Q: A phenylalanine on one of the target's helices lies against a cluster of binder side chains. What proteins are these? I have their sequences.

Target: MKINAFKPSSEMTFSTVQVDRERLVKYVRETTGDVIKLDLSEVTHCDSAGLALLIEAKRLSTQRSKVCQVEDMPKAVHALAEFCGVDGILNKNEINPM

Starting binder: MKDIDLENLSDEELRSLLLKEVMNQYEMITDDEEYVEKFESLMKKKLKKAHRRDLIAHIEEFRKAA

Predicted starting complex, target first:
């Protein structure tokens, strides 16, 4: 049985991003549908490495011709994404959001 | 670079430092040059408009996670 959504660590930061990337690669590989869902509802802290993980999720999904949907993005994560200029990429729900 | 007193850096030095620290992390996560270049370009553009206090705050947050 496959997980319905991927949940990153509650702290999406430099210290967690490599482990979470390994989990993400496995999730994307094992997901059989056309949609990769990222559930951010438990995220309490995010730095720029955490944003990089979200962009990597979009890239990995695109490689497999899947749509990556980011759900329940906390306001702090959205504000950081806007600061870094990637909010458009993260908010698009299409195969190649670039 | 971690021990540099940020209050003594110019705005351009702060932008370059923050960009370098973030891009080092992103390049460790992905090896796709197209995505790396796009992310860097978007961030550079936004950082030119960022207030100095926000640059410092984000550098300090990044360093706490390291």
């Amino acid at each position: 049985m496959k997980i319905n959504a991927f949940k990153p660590s509650s702290e999406m930061t430099f210290s967690t991003v490599q482990v979470d990337r390994e989990r993400l690669v496995k999730y994307v590989r094992e997901t059989t549908g056309d949609v990769i869902k990222l559930d951010l509802s438990e995220v309490t802290h995010c730095d720029s490495a955490g944003l990089a993980l979200l962009i990597e999720a979009k890239r990995l999904s695109t490689q497999r011709s899947k749509v990556c949907q980011v759900e329940d993005m906390p306001k702090a994560v959205h504000a950081l994404a806007e600061f870094c200029g990637v909010d458009g990429i993260l908010n698009k729900n299409e195969i190649n959001p670039m | 670079m971690k021990d540099i007193d940020l209050e003594n850096l110019s705005d351009e030095e702060l932008r370059s430092l923050l960009l370098k620290e973030v891009m080092n992390q992103y390049e460790m996560i992905t090896d796709d040059e197209e995505y790396v270049e796009k992310f860097e370009s978007l961030m550079k553009k936004k950082l030119k408009k960022a207030h100095r206090r926000d640059l410092i705050a984000h550098i300090e947050e990044f360093r706490k996670a390291a």

A: The target is a putative anti-sigma-B factor antagonist from Legionella, and that residue is its Phe83. The other is a 66-residue helical minibinder. All structures and outcomes here are a model's predictions, plausible but untested by experiment.

Q: The first trial makes the binder replacements T30Y and A50I. Loop residue Thr30 hydrogen-bonds to target Glu56 and Arg59, and Ala50 rests on Phe83. What happens?

A: The variant is predicted to bind much more weakly, and its position is unreliable. Either larger side chain could crowd the interface. The starting binder remains the working design.

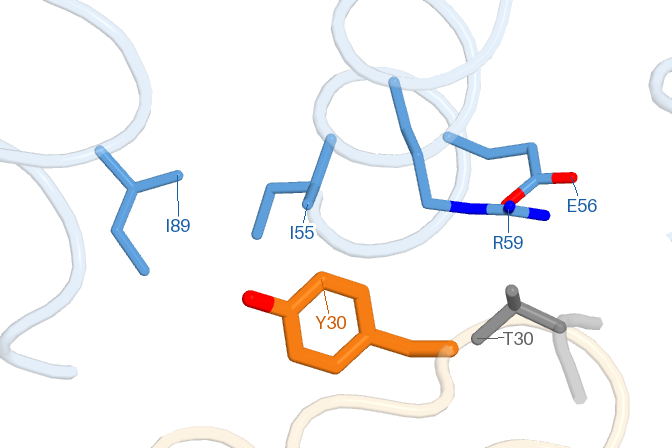
T30Y near target Ile55, Glu56, Arg59 and Ile89, with the old side chain gray, the new one orange and target residues blue. In every panel, a dashed line is a polar contact in that particular model; the description keeps to bonds found in a majority of the models.

Q: What about D32S with K46Q? Loop residue Asp32 forms a salt bridge with target Arg59, while Lys46, in helix 2, lies against target Phe83, Cys84 and Gly85.

A: The modelled interaction gets stronger, and both are kept. Ser32 touches Arg59 without the salt bridge. Gln46 retains the packing, and its amide hydrogen-bonds to the backbone of target Glu82. That may explain the gain, though neither replacement is isolated.

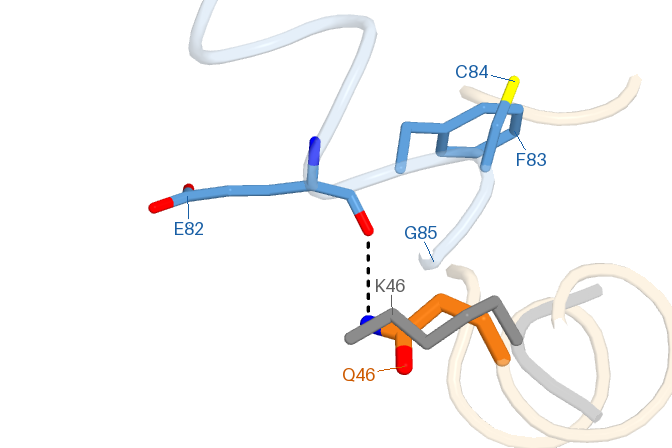
K46Q beside target Glu82, Phe83, Cys84 and Gly85.

Q: And L47I with D54S? Leu47 packs against target Phe83, which Asp54 only grazes.

A: The predicted effect is strongly negative, with no dependable placement, so both are dropped. Isoleucine branches near the backbone and may fit poorly, or the aspartate may support the binder's fold.

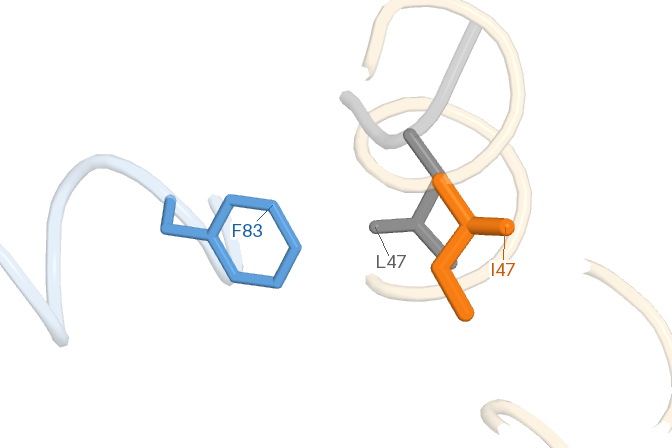
L47I beside target Phe83.

Q: Next come Q46Y and E61T. Gln46 has its bond to target Glu82, and Glu61 just brushes target His45.

A: They are predicted to weaken binding greatly and are discarded. The arrangement is uncertain, but a rigid tyrosine may not fit where glutamine reaches the target backbone.

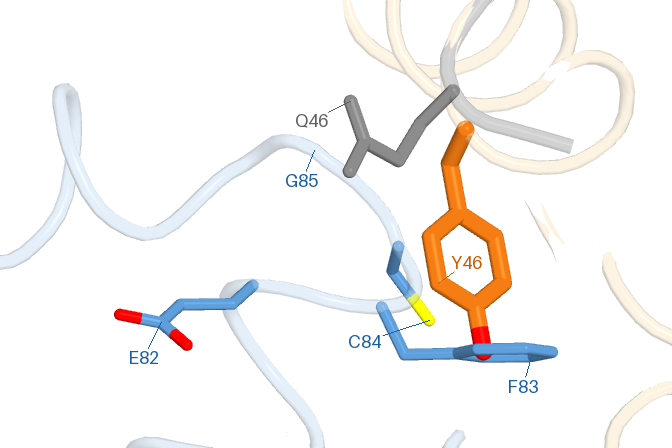
Q46Y, overlaid on the earlier design's pose, near target Glu82, Phe83, Cys84 and Gly85.

Q: How do L55V and F62I fare? In helix 3, Leu55 skims target Phe83 and Phe62 skims target Ser48.

A: Predicted binding is essentially unchanged, and so is the working design. Both contacts stay marginal, which probably explains why smaller hydrophobic residues are tolerated.

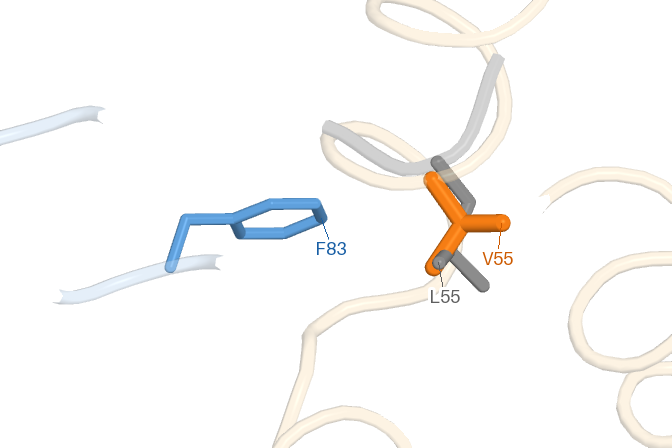
L55V near target Phe83.

Q: Suppose M28E accompanies T30Y. Met28 lies on target Phe14, its backbone bonded to target Gln18, and Thr30 still bonds to Glu56 and Arg59.

A: The modelled interaction gets far weaker, with no trustworthy pose, and neither stays. Tyr30 has now appeared in two such variants, casting suspicion on its bulk, although a charge beside Phe14 could also hurt.

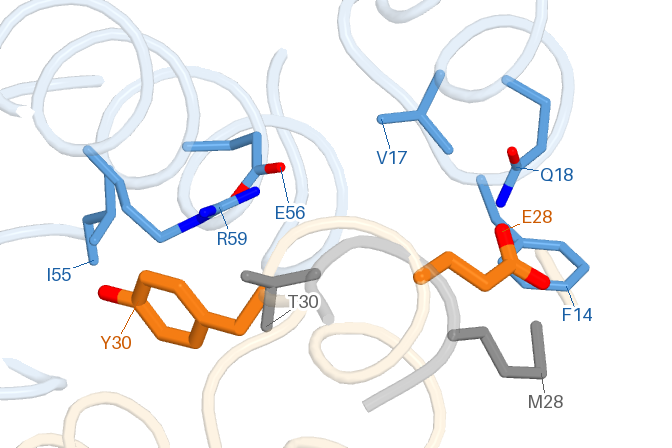
T30Y and M28E, overlaid on the earlier design's pose, near target Phe14, Val17, Gln18, Ile55, Glu56 and Arg59.

Q: What does T30I do alone, given those same threonine hydrogen bonds?

A: This binder is predicted to bind more tightly and becomes the working design. Ile30 packs against target Ala52 and Ile55, while the backbone of binder Asp31 takes over bonding to Glu56 and Arg59. Isoleucine is branched like threonine, so it likely adds hydrophobic contact without tyrosine's bulk.

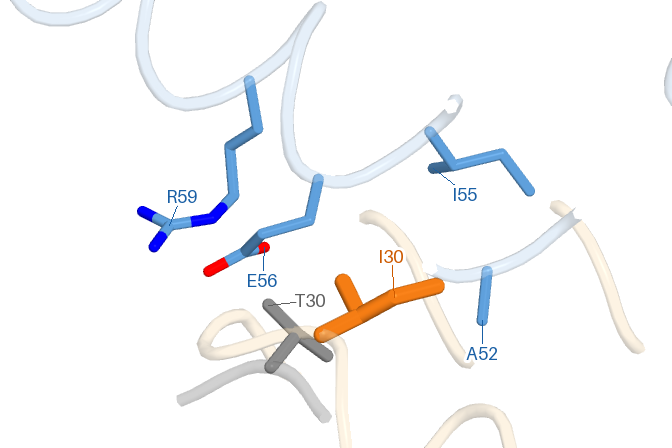
T30I among target Ala52, Ile55, Glu56 and Arg59.

Q: Now F39W and A50F. Phe39, in helix 2, contacts target Ile55, Val86, Ile89 and Met98, and Ala50 sits on Phe83.

A: The predicted effect is sharply negative, so neither is retained. Trp39 reaches target Leu51 and Ala52 but leaves Ile89 and Met98, while Phe50 still meets Phe83. Either ring may be too large for its space.

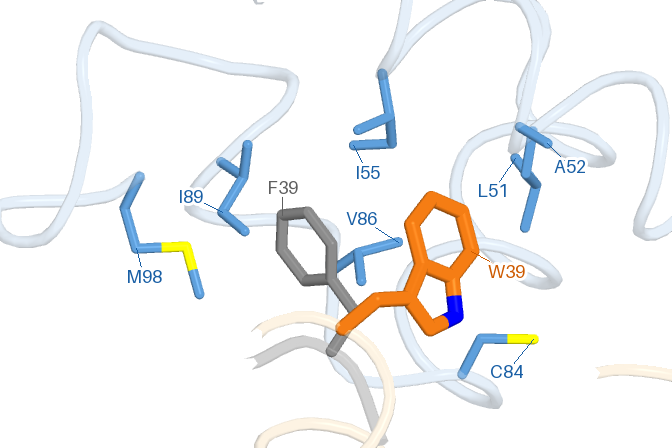
F39W among target Leu51, Ala52, Ile55, Cys84, Val86, Ile89 and Met98.

Q: What of M28H with H58I? Met28 touches target Phe14, and His58, in helix 3, touches Phe83.

A: Predicted binding is much weaker, and the pair is set aside. Ile58 adds target Leu80, but His28 makes no lasting contact. Losing methionine's hydrophobic cover over Phe14 may matter, as may losing the ring at 58.

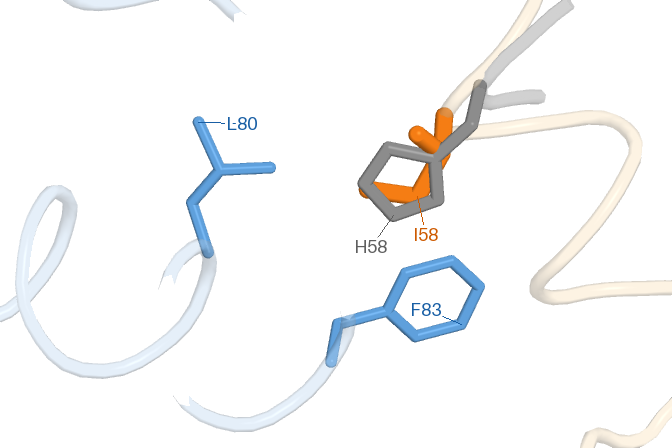
H58I beside target Leu80 and Phe83.

Q: Then K38Y and F62H? Lys38 lies against target Met98, and Phe62 by now has no consistent target contact.

A: Together they are predicted to strengthen binding, and both carry forward. Tyr38 offers Met98 an aromatic face, and His62 hydrogen-bonds to target Ser48, as does binder Gln25. Either replacement could be responsible.

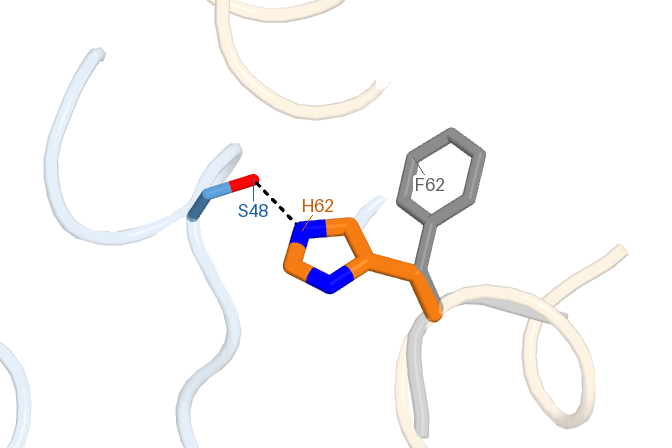
F62H beside target Ser48.

Q: How about L55F alone? Leu55 is still at the fringe of target Phe83.

A: The design is predicted to bind far more weakly, so leucine stays. Phe55 does pack on Phe83, but binder Tyr26 loses target Ser48. Since valine was tolerated here, the larger ring may disturb how the helices sit.

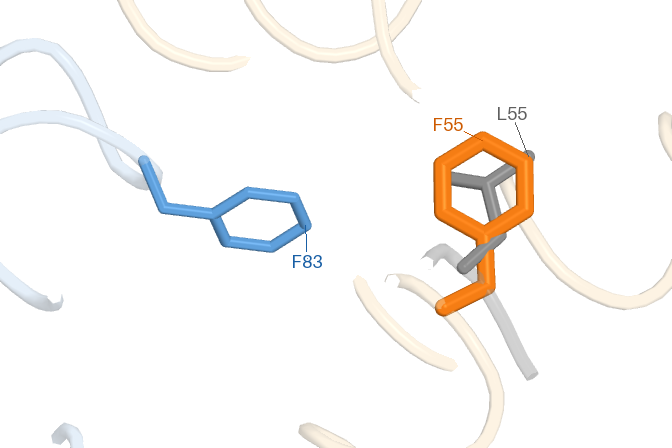
L55F beside target Phe83.

Q: Consider I29M and Q46H. Ile29, in helix 1, packs against target Val17 and Ala52, and Gln46 bonds to the Glu82 backbone.

A: The modelled interaction gets weaker, and both are left behind. His46 keeps the bond, and Met29 adds packing with target Arg21 and Leu53. However, binder Gln25 loses its hydrogen bonds to target Ser48 and Ala49, perhaps because helix 1 is nudged.

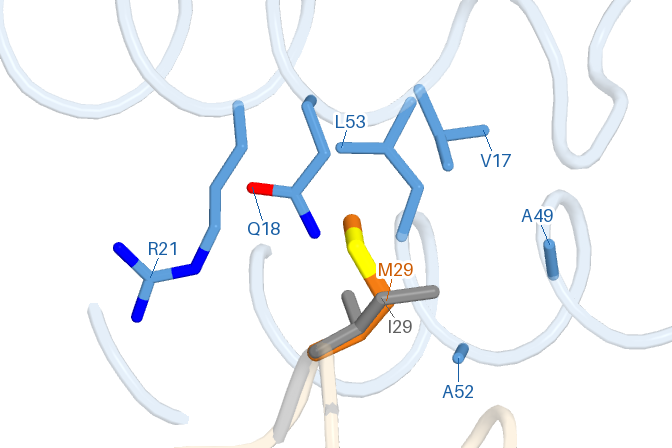
I29M among target Val17, Gln18, Arg21, Ala49, Ala52 and Leu53.

Q: And Q25W with F39I? Gln25 makes those bonds in the working design, and Phe39 covers target Ile55, Val86 and Ile89.

A: The predicted effect is negative, so neither is adopted. Trp25 spreads onto target Phe14 and Asp47 but forfeits the hydrogen bonds, and Ile39 reaches only Ile55. Both losses are plausible causes.

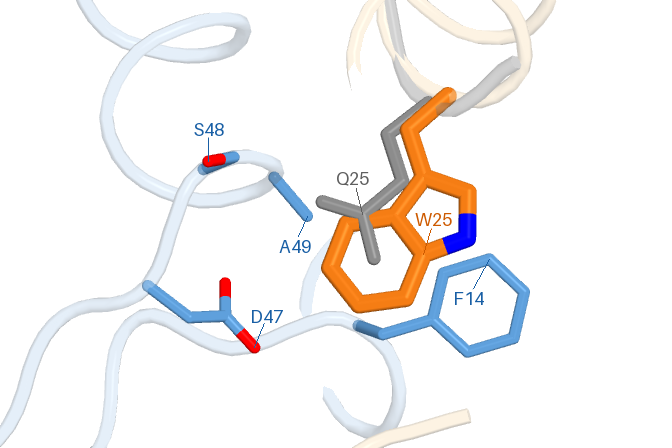
Q25W beside target Phe14, Asp47, Ser48 and Ala49.

Q: What follows from L42A and D54N? Leu42 hardly meets target Cys84 and Gly85, and Asp54 hardly meets Phe83.

A: There is no clear predicted change, and the working design stands. Both positions remain peripheral. Gln25 gains target Phe14 and loses its hydrogen bonds here too, so that loss alone need not be costly.

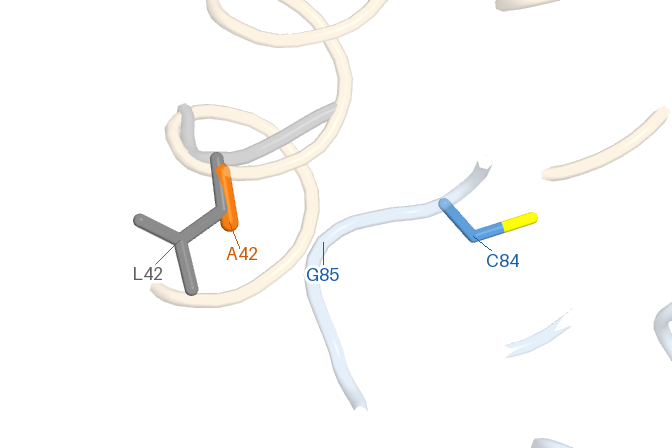
L42A near target Cys84 and Gly85.

Q: Take L18N with F39M. Leu18, in helix 1, leans on target Phe83, and Phe39 on Ile55, Val86 and Ile89.

A: They are predicted to weaken binding substantially and are not kept. The binder shifts, Met39 misses Ile89, and binder Tyr35 and Tyr38 leave target Met98. Asn18 still touches Phe83, but a polar amide probably suits that ring less than leucine does.

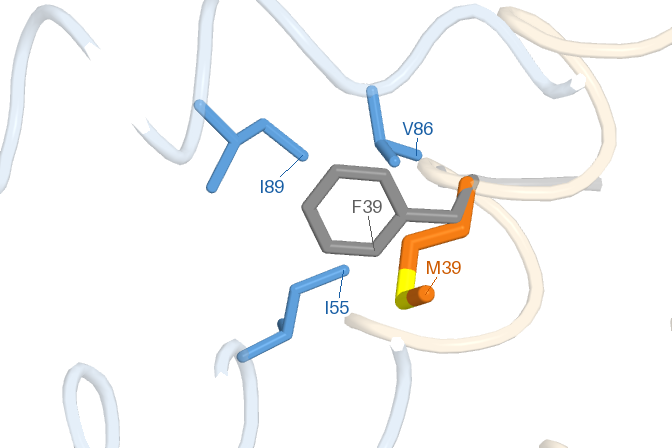
F39M beside target Ile55, Val86 and Ile89.

Q: What about Y35F and H58V? Tyr35, in helix 2, contacts target Arg59 and Met98, and His58 contacts Phe83.

A: The modelled interaction gets much weaker, and both are dropped. Phe35 trades Met98 for target Ile95 and Pro97, and binder Tyr38 also loses Met98. Val58 still touches Phe83, but this is another setback involving a branched residue in place of that histidine.

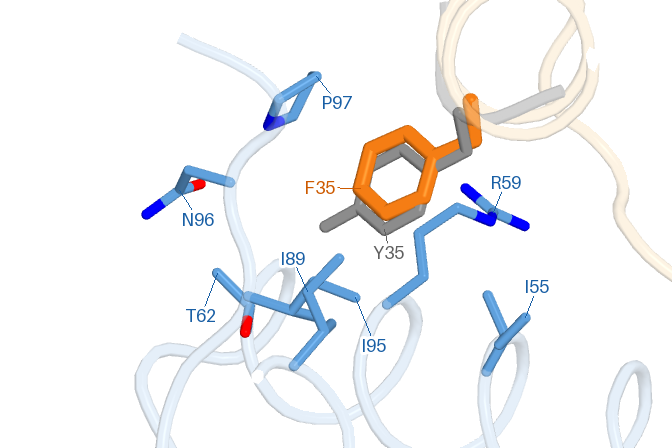
Y35F near target Ile55, Arg59, Thr62, Ile89, Ile95, Asn96 and Pro97.

Q: How do Y26F and A66Q do? Tyr26, in helix 1, touches target Ser48 and Ala52, while terminal Ala66 has no stable contact.

A: The variant is predicted to bind more tightly, and both join the working design. Phe26 additionally reaches target Leu51, Ile55 and Val86, whereas Gln66 merely grazes Phe14. Shedding the hydroxyl probably lets the ring settle into this hydrophobic patch, though it is not tried alone.

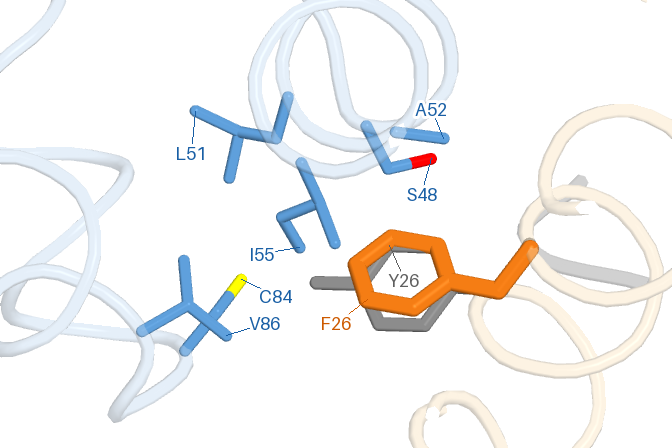
Y26F among target Ser48, Leu51, Ala52, Ile55, Cys84 and Val86.

Q: And L42F with L55M? Leu42 only brushes target Gly85, and Leu55 only brushes Phe83.

A: The predicted effect is negative, and both leucines stay. The new side chains remain just as peripheral, so the contacts do not explain the decline.

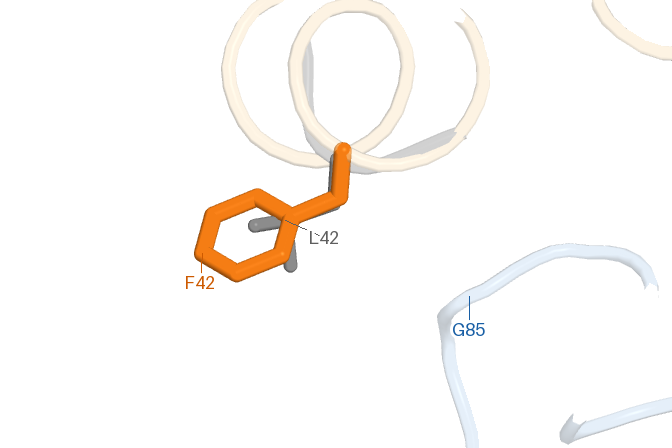
L42F near target Gly85.

Q: Which design is best overall?

A: The one carrying Y26F, T30I, D32S, K38Y, K46Q, F62H and A66Q. It is predicted to bind far more tightly than the starting binder, with a confidently modelled interface.

Final binder: MKDIDLENLSDEELRSLLLKEVMNQFEMIIDSEEYVEYFESLMKKQLKKAHRRDLIAHIEEHRKAQ

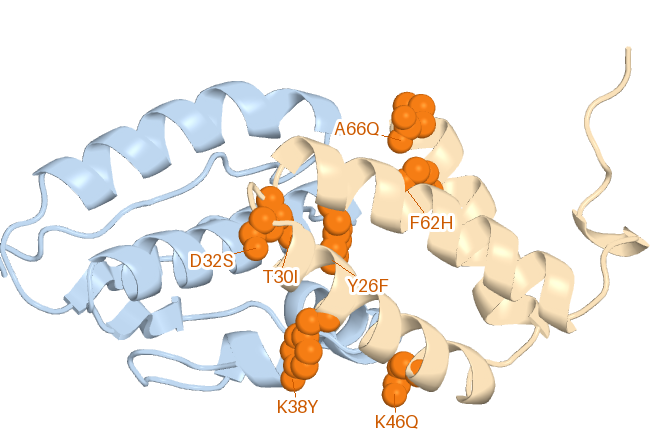
The final complex, with the target pale blue, the binder pale orange and side chains that differ from the start as orange spheres.

Q: What does this target want from a binder?

A: The predictions favor well-fitted hydrophobic side chains over the target patch of Leu51, Ala52, Ile55 and Val86, supplied by binder Phe26, Ile29, Ile30 and Phe39. They favor keeping Leu18, Leu47, Ala50 and His58 around target Phe83, and Tyr35 and Tyr38 against target Met98. Polar groups suit specific partners: binder Gln25 at target Ser48 and Ala49, and Gln46 at the Glu82 backbone.

The predictions disfavor aromatic bulk at binder positions 30, 46 and 55, enlarging Ala50, and replacing Phe39 or His58. Most of that evidence comes from paired replacements, so individual blame is uncertain. The single replacements suggest that fit matters more than added contact: isoleucine at 30 improves predicted binding, while phenylalanine at 55 touches more of the target yet greatly reduces it.